A patch of protein surface made mostly of loops, with acids, bases and exposed backbone crowded around a few greasy side chains, poses an awkward chemical problem. A binder has to cover the greasy parts while compensating each polar group it buries for the water that group loses. Here the patch belonged to a perlucin-like protein from Sabethini mosquitoes, and the binder was a 121-residue nanobody.

The target sequence: MHFTVYLSSLLLLAITSFGQNGIPFNVGRFNKYVVINNRVNYFEAWRGCQYYGQQLASITTREENEILRELLDMPEHANHTYWIAGTDVGRKGSWIWITNNEPVVLFTNWGHVGPDMSQRQNCMTVGRFADDRTMWDDVECDQNMYFICERIPRKPIRYVS

The starting nanobody: QVQLVESGGGLVQAGGSLRLSCAASGFTFDDKDVYWYRQAPGKEREWVAAIRWNNGSTRYADSVKGRFTISRDNAKNTVYLQMNSLKPEDTAVYYCNVIDFKGNGDFISYWGQGTQVTVSA

Modelled complex:
């Protein structure tokens, strides 16, 4: 059974991996993040992603950051800032990803001025720095900005091929 | 019209010092973070230093830490880059940059024309 399913799935995966027009793409790479062009405060963005079965984007690896860079470098996303999931509202200086409640410690990408230790700038954005649009900036959470959602991960596949 | 004008570049021997200035017109630096970038021939523009508007905190690229100091004089509407212990690899055109936030998540990025710094061995 596995050999028969494997051969059939391999043919289908090869076709779908190159897309309908023959353009190659990495499965999951271009589907991970979605820009939402509705200006809202941070908490509305958090709820907005959940309303569509998604979550506010977290950027936890260099690979994820490169996917984000490709999205932000598209011309239609130029000159805007976007909410992402980072916040220190619960404890100033202790940044977490609100979407998975994990601390922001292993991968960081703070902008050239870093996070502001003021009590009012508790929510994380991307897009402000022209030399690297993926760098993070802290801002007041009640500002209205576009936002980026991510797909909720599916259960792990037991076979890796 | 927003304009940023860099000055103070020149030719200097390794180990020497220069002070760059960035003067603004058409807006004030009072509420702006200010950045210095540089671009060597054949290389991409790279960030050098930054100063935050609200608390004056500064940050530096690793390649210039301990040698370069960014400062601001809001009364003169000018930002400075003091460059000490200069090395030939510091040779580049140096640019001043400000990001003007429009209050709705949009921004405009302003650049000066640049000033040439050349460090001879």

All structures and binding outcomes here were computed, not measured. Residues are numbered sequentially along each chain, not by an antibody scheme.

At the start, the nanobody's third binding loop, CDR3, lay against target Arg39, Asn79 to Thr81, and Gly127 to Phe129. CDR1 touched target His112 and Phe129, CDR2 reached the area around target Val113 and Asp116, and the framework added Tyr37 and Trp47. A script made each mutant from the best design so far, the working design.

The first mutant swapped Val34 to Thr and Phe107 to Gln, and the predicted outcome was improved engagement of the target. In CDR3, Phe107 had rested against target Asn79, His80, Thr81, Gly127 and Arg128. Gln107 kept the backbone hydrogen bond to target Asn79 and added hydrogen bonds to Thr81 and the Gly127 backbone, so an amide may suit this polar niche better than a ring. Position 34, in CDR1, made no lasting contact in either form, but the two effects were not separated. Both swaps entered the working design.

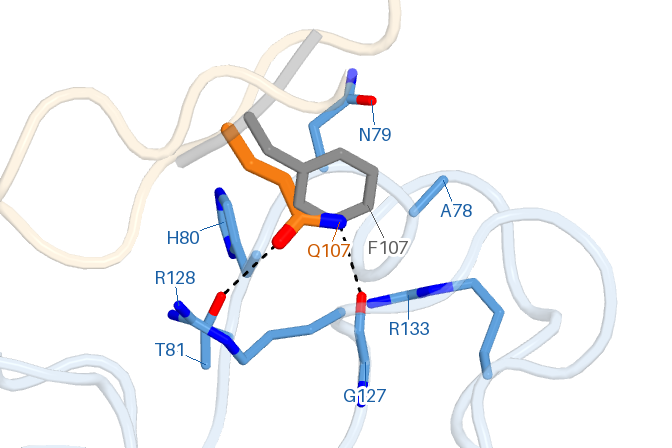
Phe107 to Gln, with the old side chain in gray, the new one in orange, and target residues including Asn79, Thr81 and Gly127 in blue. These views use one predicted model apiece and draw its polar contacts as dashes; the discussion ignores those that don't recur across predictions.

The predicted effect of swapping Asp106 to Asn was much weaker binding. This CDR3 aspartate had formed a salt bridge with target Arg39 and hydrogen bonds with target His80 and Tyr146, and without it the nanobody could not be placed reliably. Asparagine has nearly the same shape but is neutral, which points to the negative charge as the feature that mattered.

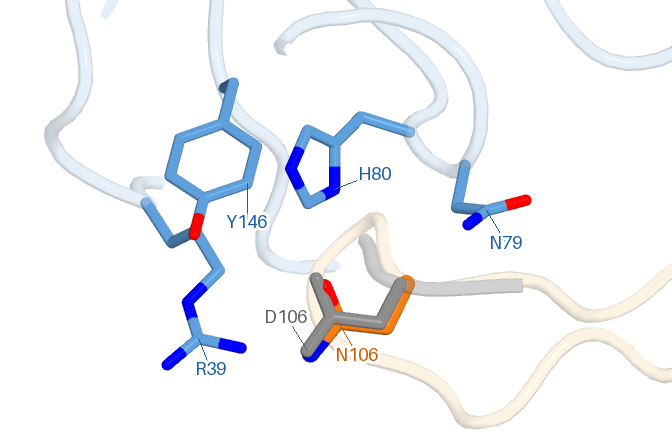
Asp106 to Asn, with target Arg39, His80 and Tyr146.

Changing Gly105 to Asn cost predicted affinity. The glycine's backbone had hydrogen-bonded to the backbones of target Thr81 and Asn144. Asn105 leaned on target Arg39 instead, and the neighboring binder Asp106 lost its bond to target Tyr146. Having no side chain probably let glycine bring CDR3 close enough for backbone pairing.

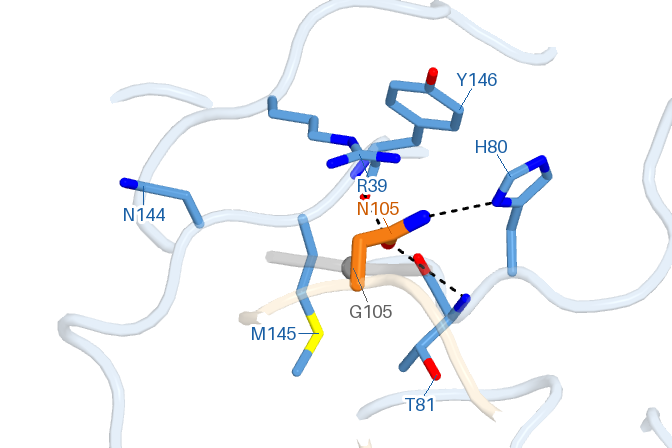
Gly105 to Asn, with target Arg39, Thr81 and Asn144.

In the modelled complex, the Arg52 to Leu mutant bound about as favorably as the working design. Leucine kept this CDR2 position in contact with target Val113 but gave up salt bridges to target Asp116 and Asp137. Binder Gln107 also traded its bond to target Thr81 for contact with Arg128. Salt bridges can cost as much in lost hydration as they return, which may have been the case here. Arg52 stayed.

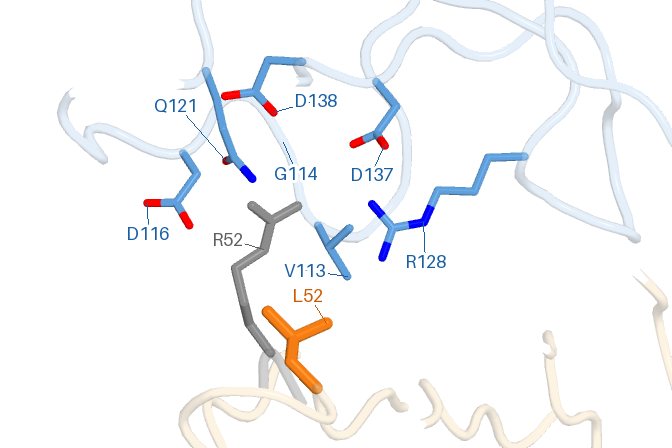
Arg52 to Leu, with target Val113, Asp116 and Asp137.

Together, Gly103 to Val and Gln107 to Tyr made the nanobody a far less potent binder in the prediction. No dependable arrangement of the complex emerged. Gly103 had only grazed target Gln143, whereas Gln107 had been hydrogen-bonded into its niche. Valine could have restricted the loop, or tyrosine could have fitted poorly where the amide sat.

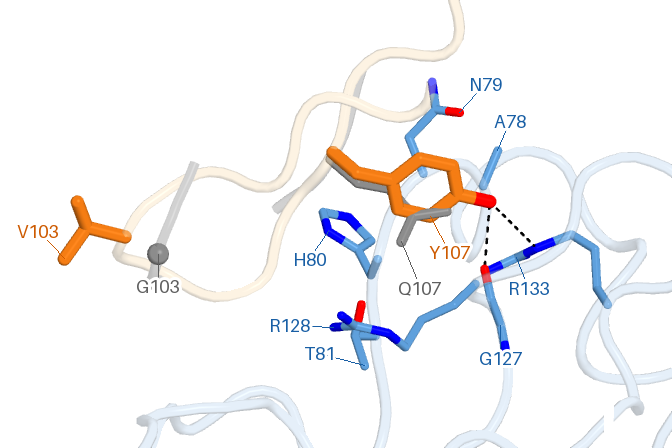
Gln107 to Tyr and Gly103 to Val, with target Asn79, Thr81 and Gly127.

For Gly103 to Leu with Gly105 to His, the computed outcome was a large loss of engagement. Leu103 found no stable partner, and His105 bonded through its backbone to target Arg39 in place of the pairing with Thr81 and Asn144. Binder Tyr35 also came off target His112, although new contacts appeared at target Gln121 and Val139. This fit a need for glycine at 105, though Leu103 may have shared the blame.

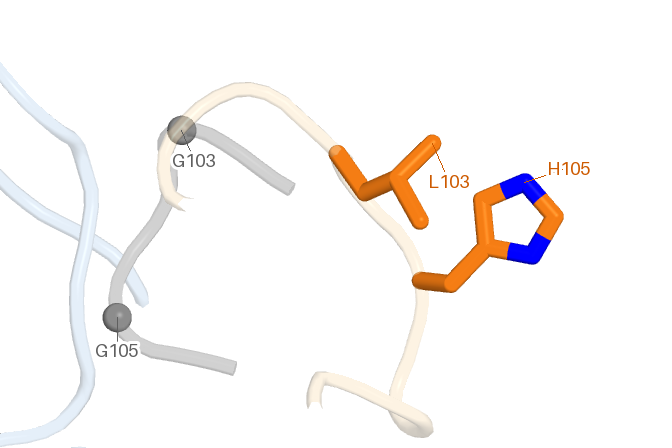
Gly105 to His and Gly103 to Leu, with the old binder laid onto the new pose.

Swapping Gln107 to Arg was expected to weaken binding. Arginine made plenty of contacts, including hydrogen bonds to the backbones of target Ala78, Gly127 and Arg128. But it brought a positive charge close to target Arg133, and binder Asp106 lost its bond to target Tyr146. Repulsion and a disturbed neighbor plausibly outweighed the added bonds.

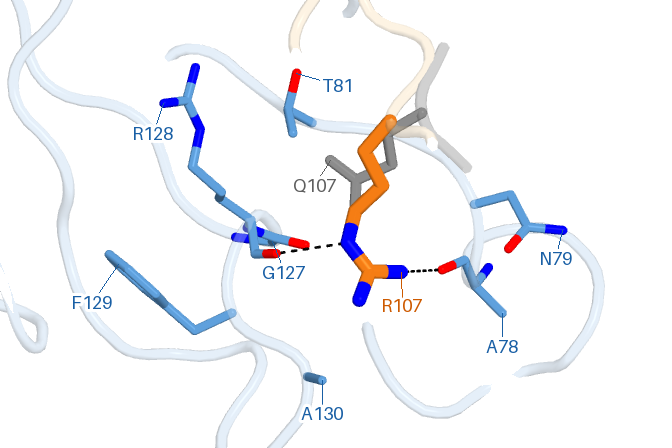
Gln107 to Arg, with target Ala78, Asn79, Gly127 and Arg128.

As a result of Arg52 to Gln and Gly105 to Leu, predicted affinity fell sharply. The mutant had no trustworthy bound structure from which to read new contacts. Position 52 had already tolerated losing its salt bridges, while replacing Gly105 had broken the pairing with target Thr81 and Asn144, so Leu105 was the likelier culprit.

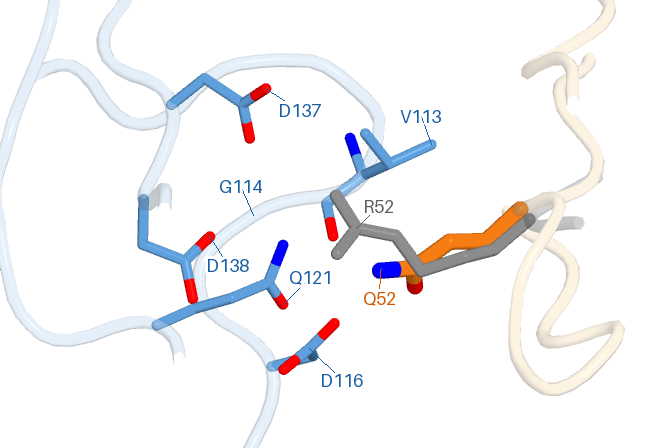
Arg52 to Gln, with the mutant laid onto the earlier design's pose near target Val113, Asp116 and Asp137.

The Arg59 to Gly mutant was modelled as binding more favorably than the working design. In CDR2, Arg59 had lain against target His112 and hydrogen-bonded to its backbone, whereas glycine merely brushed His112 and Val113. The contacts did not explain the gain, though pinning down a long, charged side chain may have cost more than it earned. Gly59 was carried forward.

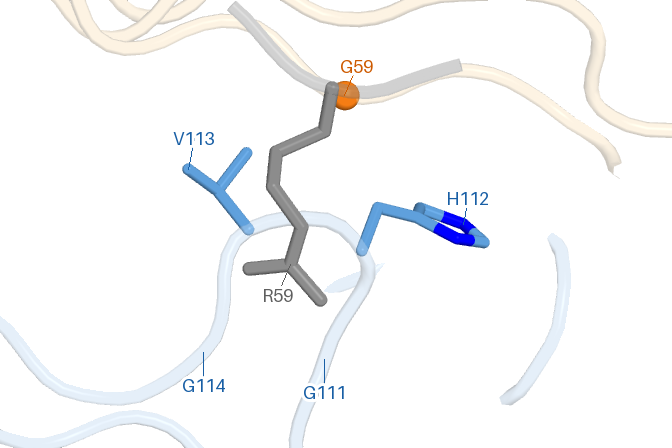
Arg59 to Gly, with target His112 and Val113.

Ser109 to Asn rendered the binder less potent in the prediction. Both side chains, late in CDR3, only skimmed target Ala130. The changes elsewhere looked harmless or helpful, including a salt bridge from binder Arg52 to target Asp138, so the contacts left this loss unexplained.

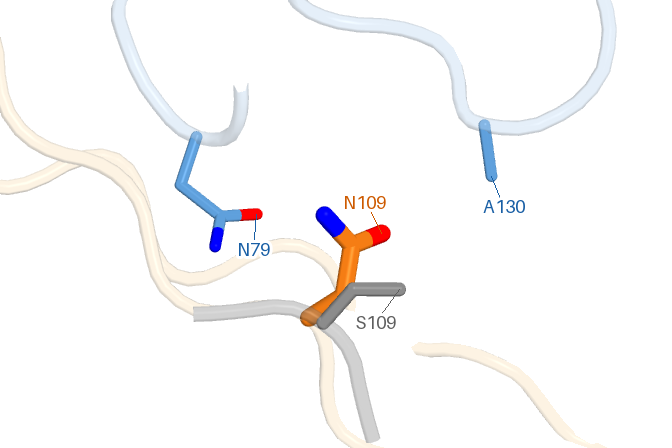
Ser109 to Asn, with target Asn79 and Ala130.

The predicted outcome of Ala50 to Lys with Phe101 to Tyr was poorer engagement. In CDR2, Ala50 had scarcely reached target His112 and Val113. Lysine pressed against that valine, while binder Arg52 lost its own contact there. In CDR3, Tyr101 stayed against target Arg128, as phenylalanine had, and added a hydrogen bond to its backbone. A bulky charge beside the valine may have been the trouble, but neither swap was tested alone.

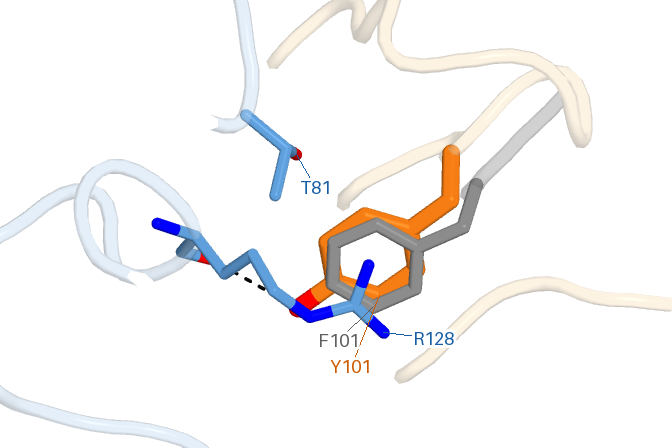
Phe101 to Tyr, with target Thr81 and Arg128.

The computed effect of Gly59 to Arg with Gln107 to Phe was far weaker binding. These swaps restored two starting residues, leaving Thr34 as the only difference from the original nanobody, and gave no convincing placement on the target. Phenylalanine cannot make glutamine's side-chain bonds to target Thr81 and Gly127. The result supported Gly59 and Gln107 as a pair without showing the share of each.

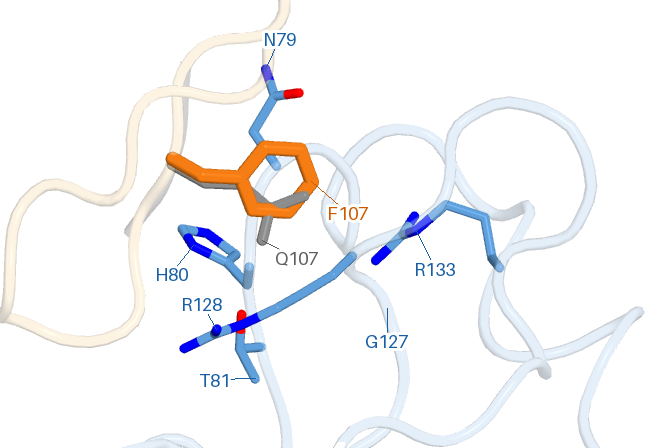
Gln107 to Phe, with target Asn79, Thr81 and Gly127.

With Ile99 to Gly and Asn104 to Phe, a great deal of computed affinity was lost. These CDR3 swaps removed the isoleucine's packing against target Phe129 and the asparagine's contact with target Arg39, and Phe104 found nothing steady to hold. The nanobody shifted, parting its Tyr35, Phe101 and Gly105 from target His112, Arg128 and Thr81, respectively. Either swap could have unseated the loop.

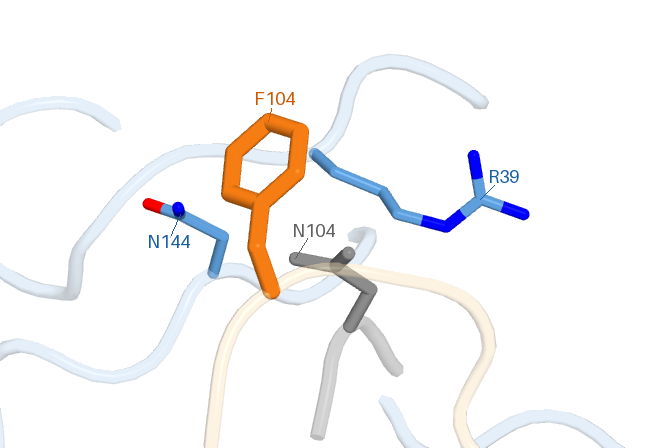
Asn104 to Phe, with target Arg39 and Asn144.

In the modelled complex, the Asn54 to Tyr mutant bound far less favorably than the working design. Asn54 had sat in CDR2 just within reach of target Asp116, Gln119 and Gln121. Tyrosine settled against Asp116 and Gln121 and hydrogen-bonded to the latter, and binder Arg52 and Ile99 gained contacts too. None of that accounted for the loss, though a ring may have shielded those polar target groups from water at too high a price.

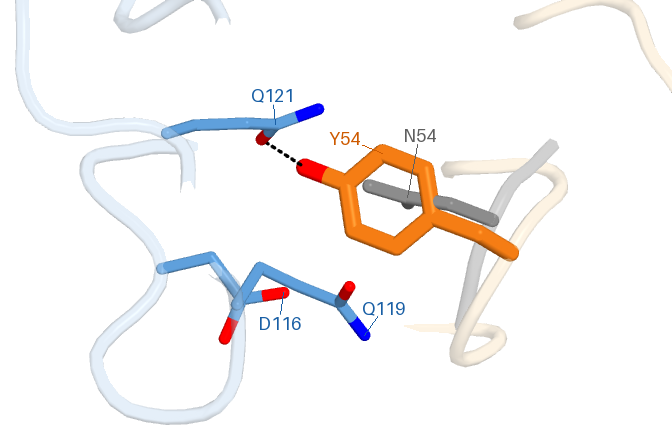
Asn54 to Tyr, with target Asp116, Gln119 and Gln121.

Asp33 to Leu and Tyr35 to Thr, both in CDR1, were predicted to make the binder far more potent. Asp33 had been close to another negative charge, target Asp137, whereas leucine lay against target Phe129. Tyr35 had covered target His112 and Phe129, and the smaller threonine hardly reached His112. Binder Asp31 gained a salt bridge to target Arg128, binder Tyr37 a bond to the target Asp131 backbone, and binder Ile99 contact with target Ala130. Trading repulsion for hydrophobic contact was a plausible cause, though the room freed at 35 may also have helped. Both swaps joined the working design.

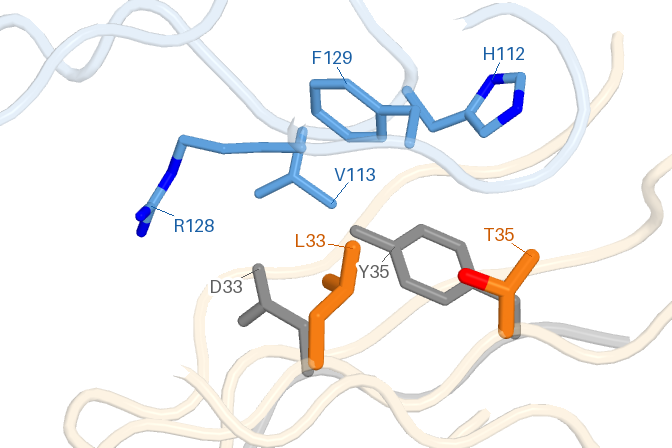
Tyr35 to Thr and Asp33 to Leu, with target His112, Arg128 and Phe129.

For Ala50 to Arg, the computed outcome was a loss of engagement. Where alanine had made only glancing contact, arginine stretched across target Val113 and Phe129, bonded to the Gly111 backbone and formed a salt bridge with Asp131. As with lysine earlier, placing a large charged group among hydrophobic side chains may have cost more than the contacts repaid. Ala50 stayed.

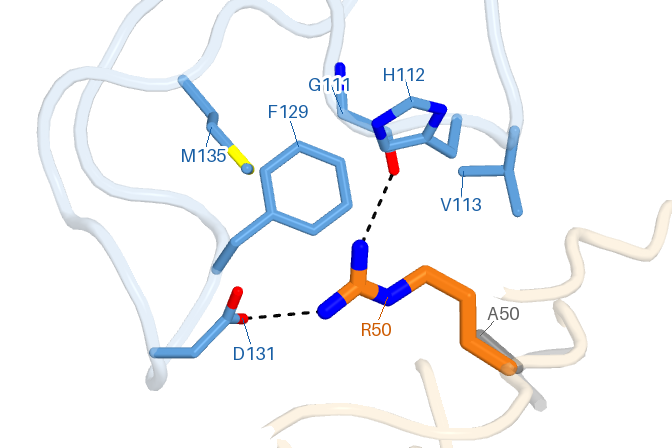
Ala50 to Arg, with target Gly111, Val113, Phe129 and Asp131.

The best design overall carried Asp33 to Leu, Val34 to Thr, Tyr35 to Thr, Arg59 to Gly and Phe107 to Gln. It was predicted to bind far better than the starting nanobody, and its interface was modelled with confidence.

The final sequence: QVQLVESGGGLVQAGGSLRLSCAASGFTFDDKLTTWYRQAPGKEREWVAAIRWNNGSTGYADSVKGRFTISRDNAKNTVYLQMNSLKPEDTAVYYCNVIDFKGNGDQISYWGQGTQVTVSA

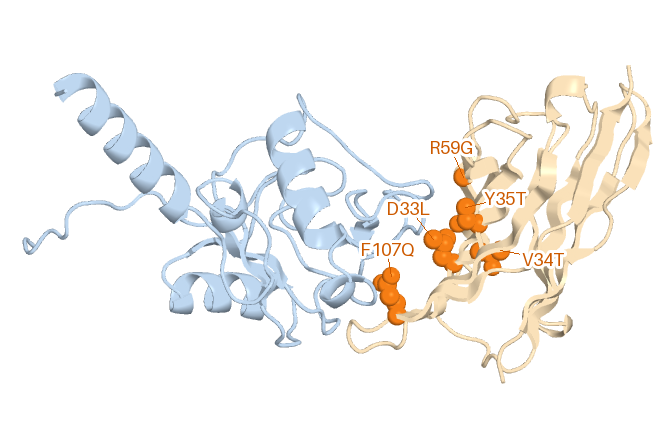
The whole final complex, with the target in pale blue, the binder in pale orange, and side chains that differ from the start as orange spheres.

The predictions favored a binder whose CDR3 matched the target's polar groups closely: glycine at 105 for backbone pairing with target Thr81 and Asn144, an acid at 106 facing target Arg39, and a neutral amide at 107 between target Thr81 and Gly127. Beside these, they favored hydrophobic cover for target Phe129 from binder Leu33 and Ile99. The best design also held target Arg128 with binder Asp31 and Phe101, while framework Tyr37 and Trp47, never varied, met target Asp131 and His112. In CDR2, the smaller residues fared better at 50, 54 and 59, and position 52 accepted either arginine or leucine.

The predictions argued against neutralizing binder position 106, adding a side chain at 105, putting a positive charge at 50 or 107, or placing tyrosine at 54 or asparagine at 109. On the less certain evidence of paired swaps, they also disfavored an acid at 33, an aromatic ring at 107, and added bulk at 103 or 104. Extra contacts alone were a poor guide, since several mutants gained them and still lost predicted affinity.